The target is a toll/interleukin-1 receptor domain-containing protein from Lactobacillaceae.

Target sequence: MKTVFISYLRSEVNKEKLDRLIKLLEESDIRVIIDERNLEIGGDLPLFMEKNLVESDFIIVILTSGYKKRADDREGGVGYEAAIMAASLSKRETIKKFLPVTFETYRDEIVPVFLASKLASDLSDNLDSITFKGAVNKLKRTILGISMD

Starting minibinder sequence: SPEEEQERRDYKELLRLINEFEARHAVPSDRPAIRRIRRLIAARDLDEAGFLVVPAWDRARARAQ

Computed backbone of the complex, before any changes:
């Protein structure tokens, strides 16, 4: 069974899309862990990275401008890239575990620096649309290791 | 019925997406996928068509990056 942690900024997340995404993932026998306590309240980013990267097969990141600011250490803390280095983790292997997702129209301005090289899954359409369901199905196959071809 | 209305919306959305993809974004290596997606739409296998059209658009987005 694959385990996925969902990282997001609670104050900015589209809760309806988040709940639909969780439901669809769990229907495919994927264990979902959500960040109920959210790092915006304060926390040790190196410890967060080490714990969640060990306990989860993938980390889904819901992209918002506030999330980007925190990930890039705008609030005076250690950013995600520096936290990876501090936790003595391989940057290349660690980044493979991150799956960026957008619930809003994609903009380069919402992408954290550590995820700049990755293509985000576009879940900006209505949650009942064929493209929303198709994008979630593609994400599921990435998590489960199923070829698209 | 609600199910028939959803099917009609999905059909129209998929046609719009594949038409735009083929006209503005596709490269020659996309031709087999386009044919398969159009066959699925014609056969009203819309969930499978949607499942395939997203990766096709993702490839076009990746080329533009």
């Amino acid at each position: 069974m694959k385990t996925v942690f969902i990282s997001y900024l609670r104050s900015e997340v589209n809760k309806e899309k988040l709940d639909r995404l969780i439901k669809l993932l769990e229907e495919s026998d994927i264990r979902v862990i959500i960040d109920e306590r959210n790092l915006e309240i304060g926390g040790d980013l190196p410890l967060f990275m080490e714990k969640n990267l060990v306990e989860s097969d993938f980390i889904i990141v819901i992209l918002t401008s506030g999330y980007k600011k925190r990930a890039d250490d705008r609030e005076g803390g250690v950013g995600y890239e520096a936290a990876i280095m501090a936790a003595s983790l391989s940057k290349r292997e660690t980044i493979k575990k991150f799956l960026p997702v957008t619930f809003e129209t994609y903009r380069d301005e919402i992408v954290p620096v550590f995820l700049a090289s990755k293509l985000a899954s576009d879940l900006s359409d209505n949650l009942d649309s064929i493209t929303f369901k198709g994008a979630v199905n593609k994400l599921k196959r990435t998590i489960l290791g199923i070829s698209m071809d | 019925s609600p199910e028939e209305e959803q099917e009609r919306r999905d059909y129209k959305e998929l046609l719009r997406l594949i038409n735009e993809f083929e006209a503005r974004h596709a490269v020659p290596s996309d031709r087999p996928a386009i044919r398969r997606i159009r066959r699925l739409i014609a056969a009203r296998d819309l969930d499978e068509a949607g499942f395939l059209v997203v990766p096709a658009w993702d490839r076009a987005r990746a080329r533009a990056q």

All structures and mutation effects described here are computed predictions, not measurements.

Will the target be bound less tightly after the binder mutation V54A? Result: Yes, far less tightly than by the starting design, our first reference, according to the prediction. V54, in the binder's third helix, rests against target G134 and A135, and with alanine no reliable complex emerges. Those small target residues probably leave a space that valine fills and alanine cannot.

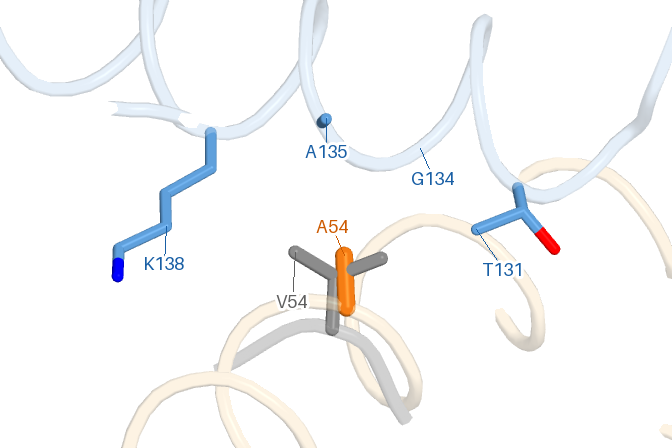
V54A, with the old side chain in gray, the new one in orange, and target T131, G134, A135 and K138 in blue. Each close-up shows one of several predicted models, with close polar atoms joined by dashes; some don't hold up in repeat predictions, and the text doesn't count them.

How does L14P rate as a modification to the binder? Result: Very harmful to predicted binding. L14 in the first helix lies against target I130, while the proline candidate cannot be placed with confidence. Proline removes a sizeable hydrophobic side chain and may also break the helix.

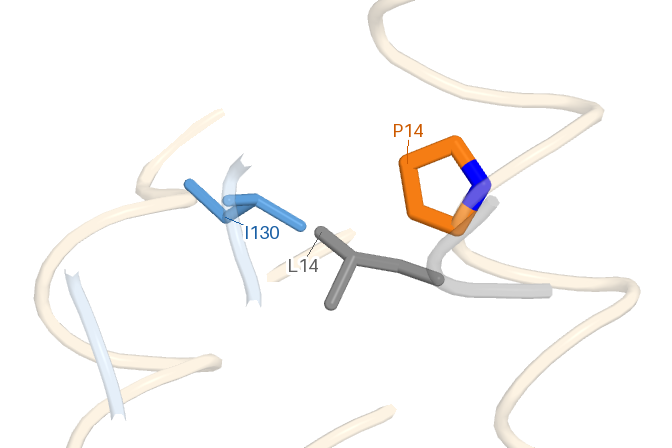
L14P beside target I130.

Does W57R improve binding, or is it a liability? Result: It greatly improves predicted binding, and this candidate becomes the reference. The tryptophan in the third helix has no consistent partner, whereas arginine forms a salt bridge with target D125, lies against target D122 and hydrogen-bonds to its backbone. A positive charge appears to suit this acidic loop.

Other contacts shift too. Binder E48 gains a salt bridge with target R141, while binder D58 leaves target K138 and L119 and ends up near target D122.

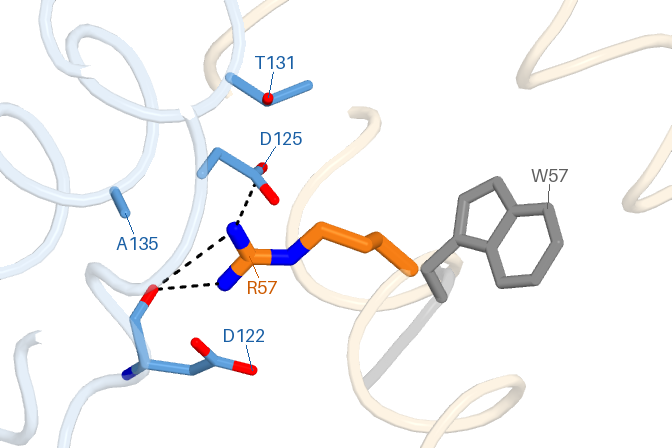
W57R with target D122, D125, T131 and A135.

Is D58R positive, negative or null for affinity? Result: Strongly negative, as modelled. In the reference, binder D58 sits near the like charge of target D122, so reversing its charge might seem helpful, yet arginine leaves no convincing binding mode. Repulsion from target K138 or from binder R57 and R61 is a possible cause.

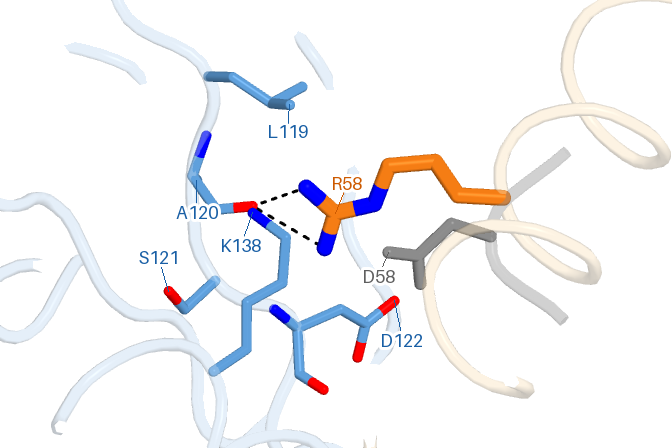
D58R with target L119, A120, S121, D122 and K138.

D58N would impair recognition of the target: true or false? Result: True, predicted recognition suffers badly. Asparagine keeps roughly the size of aspartate and removes the like charge near target D122, but the binder's placement becomes uncertain. Together with D58R, this suggests that the position needs its negative charge.

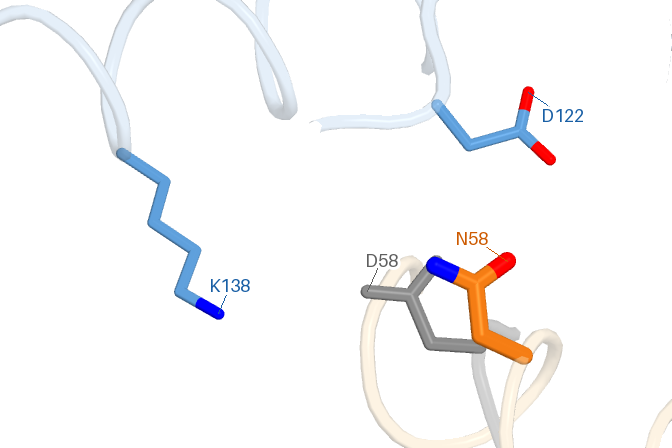
D58N with target D122 and K138.

Will the target be held less tightly after R57K? Result: Yes, the predicted hold is far weaker. Binder R57 engages target D122 and D125, and lysine yields no dependable complex despite carrying the same charge. Arginine's longer reach and flat, hydrogen-bonding guanidinium group probably matter as well.

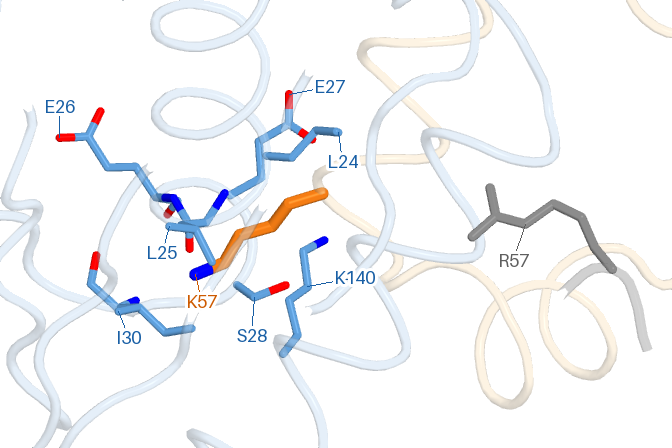
R57K, drawn with target residues including L24, E26, E27 and K140.

How does D47S rate as a change to the binder? Result: Very harmful to modelled binding. D47 in the third helix forms a salt bridge with target K133, whereas serine only grazes target I130 and N137. Serine may be too short to keep in touch with the lysine.

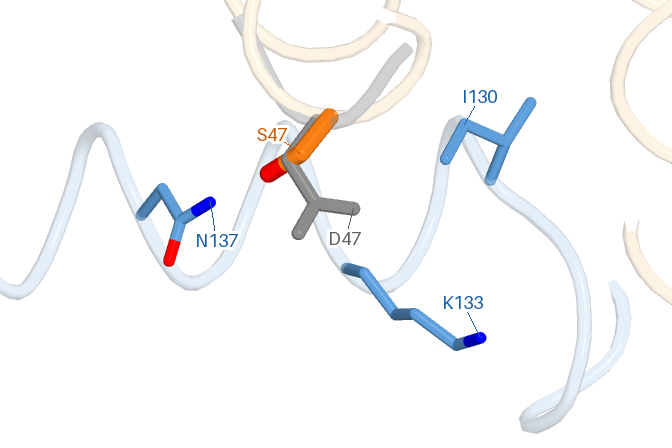
D47S with target I130, K133 and N137.

Does D47G help binding, or is it a liability? Result: It is predicted to be a serious liability. The link to target K133 again disappears, leaving only a faint contact with target I130. Glycine has no side chain to offer, and its flexibility may also loosen the helix.

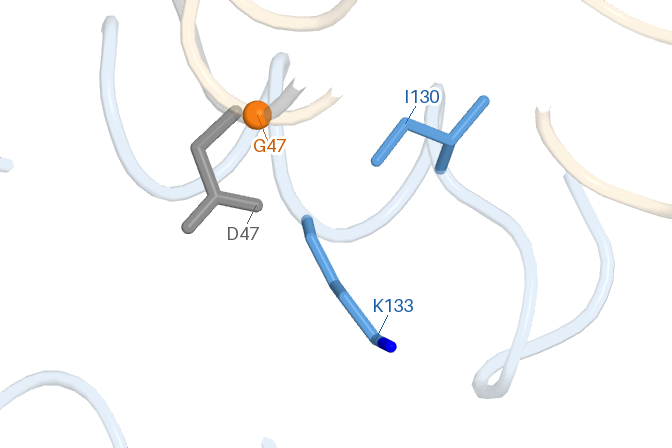
D47G with target I130 and K133.

Is F51L positive, negative or null for affinity? Result: Positive in the prediction, so L51 joins R57 in the reference. From the third helix, leucine meets the same target residues as phenylalanine: N137, K138, R141 and M148. Binder V54 also gains contact with target K138. The smaller, branched side chain may fit among these mostly long residues more comfortably than a rigid ring.

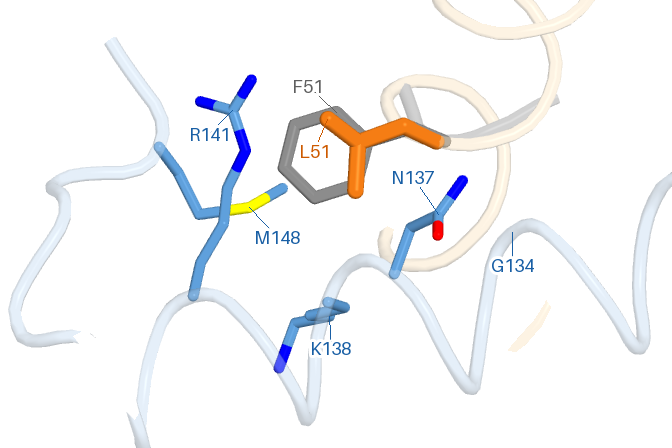
F51L with target G134, N137, K138, R141 and M148.

L17V would impair recognition of the target: is that true? Result: Not true; predicted recognition stays about level, and the reference keeps L17. Either side chain at this first-helix position only brushes target T131, so there seems to be little contact to lose.

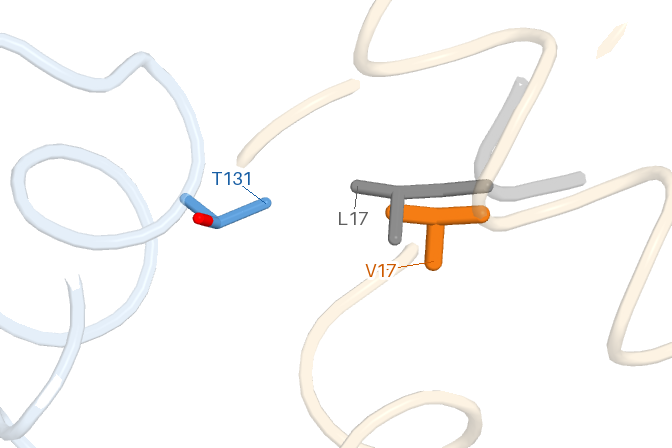
L17V beside target T131.

Will the target be bound less tightly after D47E? Result: No, it is expected to be bound about as tightly, and the reference is unchanged. Like aspartate, glutamate lies against target K133 and forms a salt bridge with it. The flexible lysine can presumably accommodate the extra length.

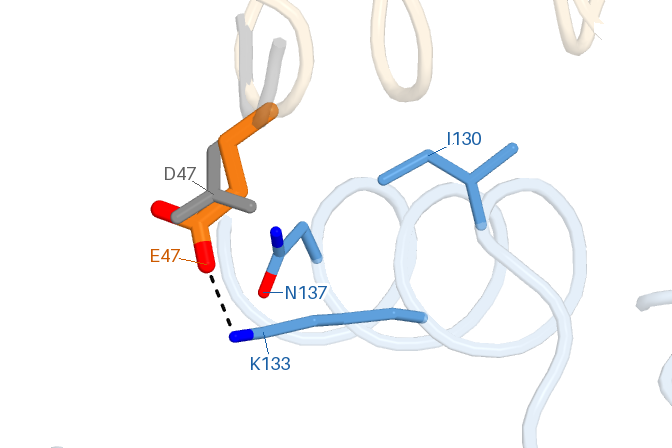
D47E with target I130, K133 and N137.

How would you rate R31V as a modification? Result: Very harmful to computed binding. Neither residue at this position in the binder's second helix makes a lasting contact with the target, so contacts do not explain the loss. Valine is a poorer helix former and might disturb the binder's own fold.

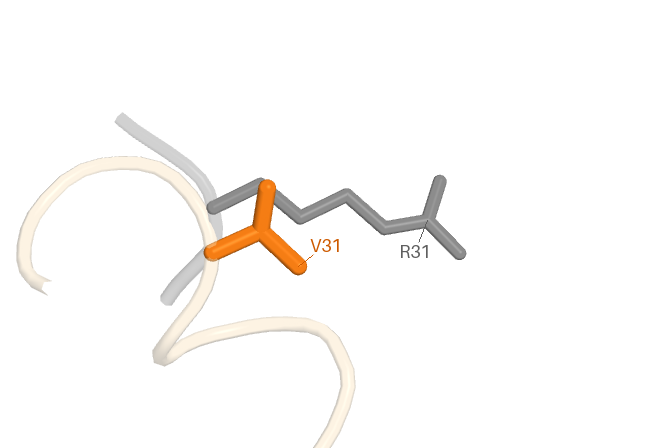
R31V, with no target residue near enough to be drawn.

Is V54P an aid to binding or a liability? Result: It is a major liability in the prediction. In the current reference, binder V54 sits against target G134, A135 and K138, and with proline no trustworthy arrangement is found. Proline probably both spoils that fit and distorts the third helix, particularly next to binder P55.

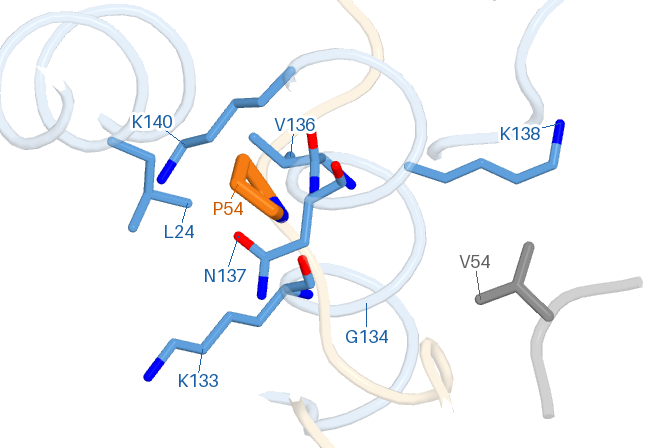
V54P with target residues including K133, G134, N137 and K138.

Would you call D10F positive, negative or null for affinity? Result: Strongly negative, as computed. D10 in the first helix rests on target I130. A hydrophobic ring might seem a natural partner for isoleucine, but this candidate has no well-defined position on the target. The ring may be too bulky for the space.

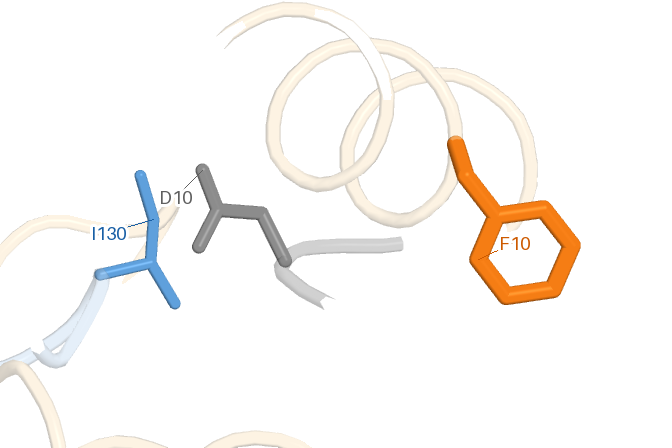
D10F beside target I130.

P55Q would impair recognition of the target: true or false? Result: False; predicted recognition improves, and Q55 is carried into the reference. Binder P55 only skims target K138 and M148, while glutamine settles against both. Its reach may help, as may removing a proline from the middle of the third helix.

Nearby, binder D58 regains its salt bridge with target K138, binder V54 trades target K138 for T131, and binder R61 comes to rest on target L119. The backbone hydrogen bonds from binder Q6 to target D128 and from binder R57 to target D122 are lost.

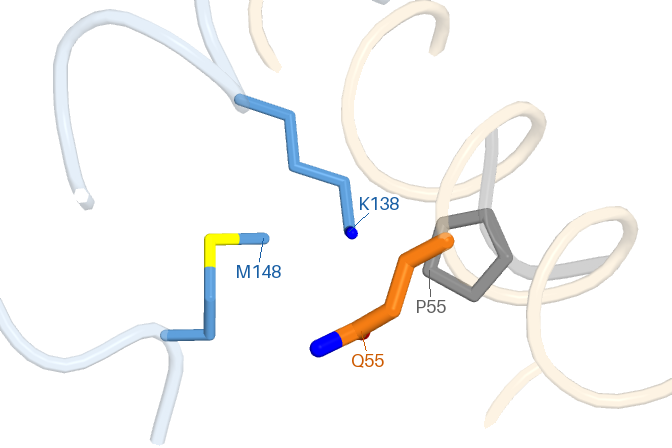
P55Q with target K138 and M148.

Will the target be held less tightly after D47N? Result: No, about equally tightly in the prediction, and the reference retains D47. Asparagine gives up the salt bridge and makes only light contact with target I130 and K133. In this reference, at least, the charge appears dispensable.

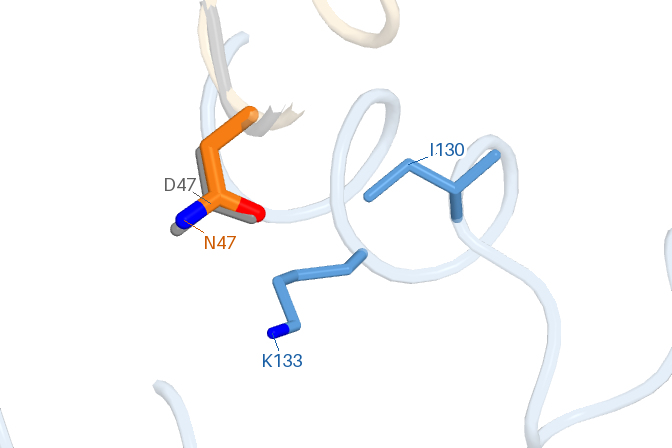
D47N with target I130 and K133.

How does L46F rate as a modification to the binder? Result: Most likely neutral for predicted binding, so L46 stays. Both side chains at this third-helix position scarcely reach target I130, and the larger ring adds no real contact.

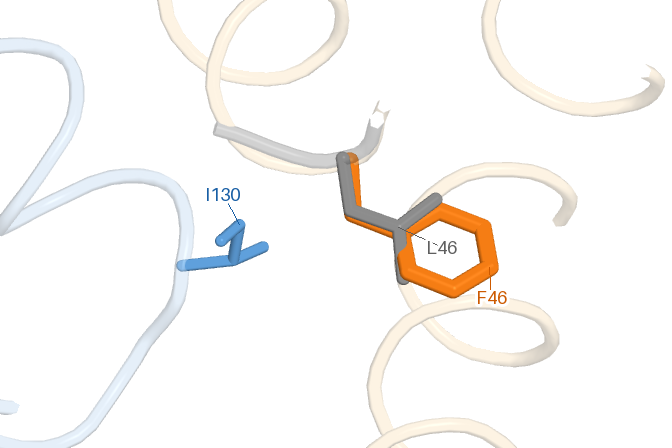
L46F beside target I130.

Does D58E improve binding, or is it a liability? Result: Neither; modelled binding is about the same, and the reference keeps D58. Glutamate preserves the salt bridge with target K138 and also leans against it. Binder A62 gains contact with target L119, while binder Q55 loses target M148. The contrast with arginine and asparagine supports a need for negative charge, although those were tried in an earlier reference.

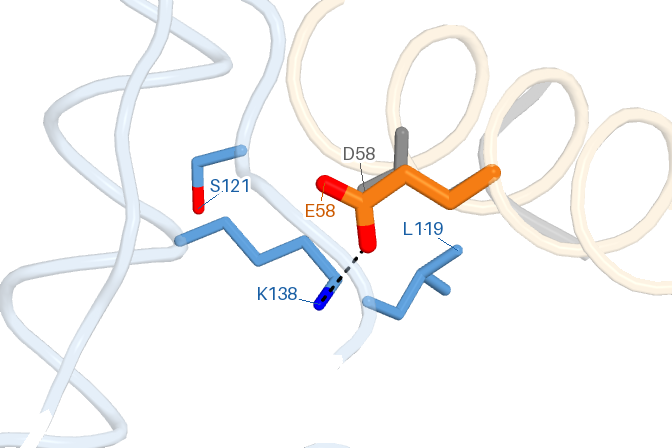
D58E with target L119, S121 and K138.

Is D47M positive, negative or null for affinity? Result: Essentially null in the prediction, so the reference stands. Methionine cannot form the salt bridge, but it lies against target K133 and I130, and this nonpolar contact may compensate. Across the candidates at binder position 47, sufficient size seems to matter more than charge, though the reference changes between them.

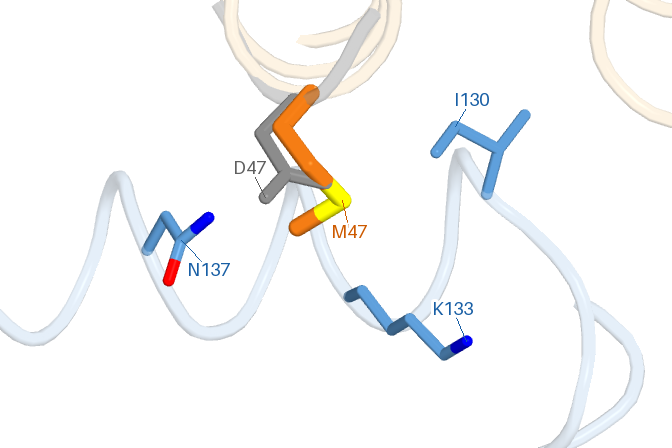
D47M with target I130, K133 and N137.

The best design overall is F51L+P55Q+W57R, with all three mutations in the third helix. It is predicted to bind far better than the starting design, and its interface is modelled with confidence.

Final sequence: SPEEEQERRDYKELLRLINEFEARHAVPSDRPAIRRIRRLIAARDLDEAGLLVVQARDRARARAQ

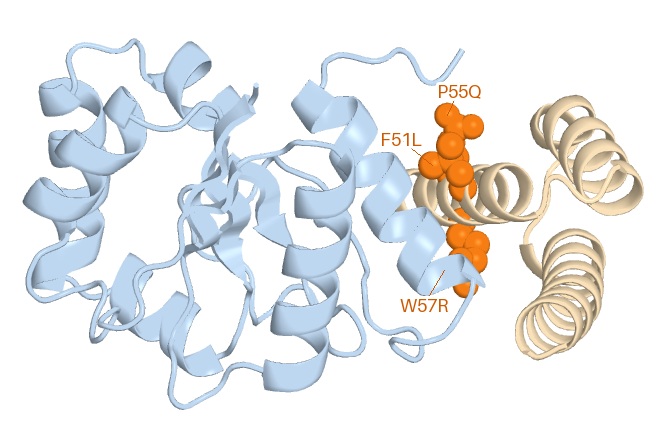
The whole final complex, with the target in pale blue, the binder in pale orange, and the side chains changed by F51L+P55Q+W57R as orange spheres.

For this target, the predictions favor a binder whose third helix carries most of the interface. At its center, they prefer leucine at 51 against target N137, K138, R141 and M148, valine at 54 over target T131, G134 and A135, and glutamine at 55 against target K138 and M148. Around these, they favor arginine at 57 for target D125, an acidic residue at 58 for target K138, and a side chain of about aspartate's size or larger at 47 for target K133. In the first helix, binder D10 and L14 cover target I130. Binder E48, R61 and Q65 add contacts with target R141, L119 and A120, and Y106, respectively, though no candidate tests them.

The predictions disfavor proline at binder positions 14, 54 and 55, alanine at 54, serine or glycine at 47, lysine at 57, arginine or asparagine at 58, and phenylalanine at 10. They also favor keeping binder R31 over valine, even though it has no steady contact with the target.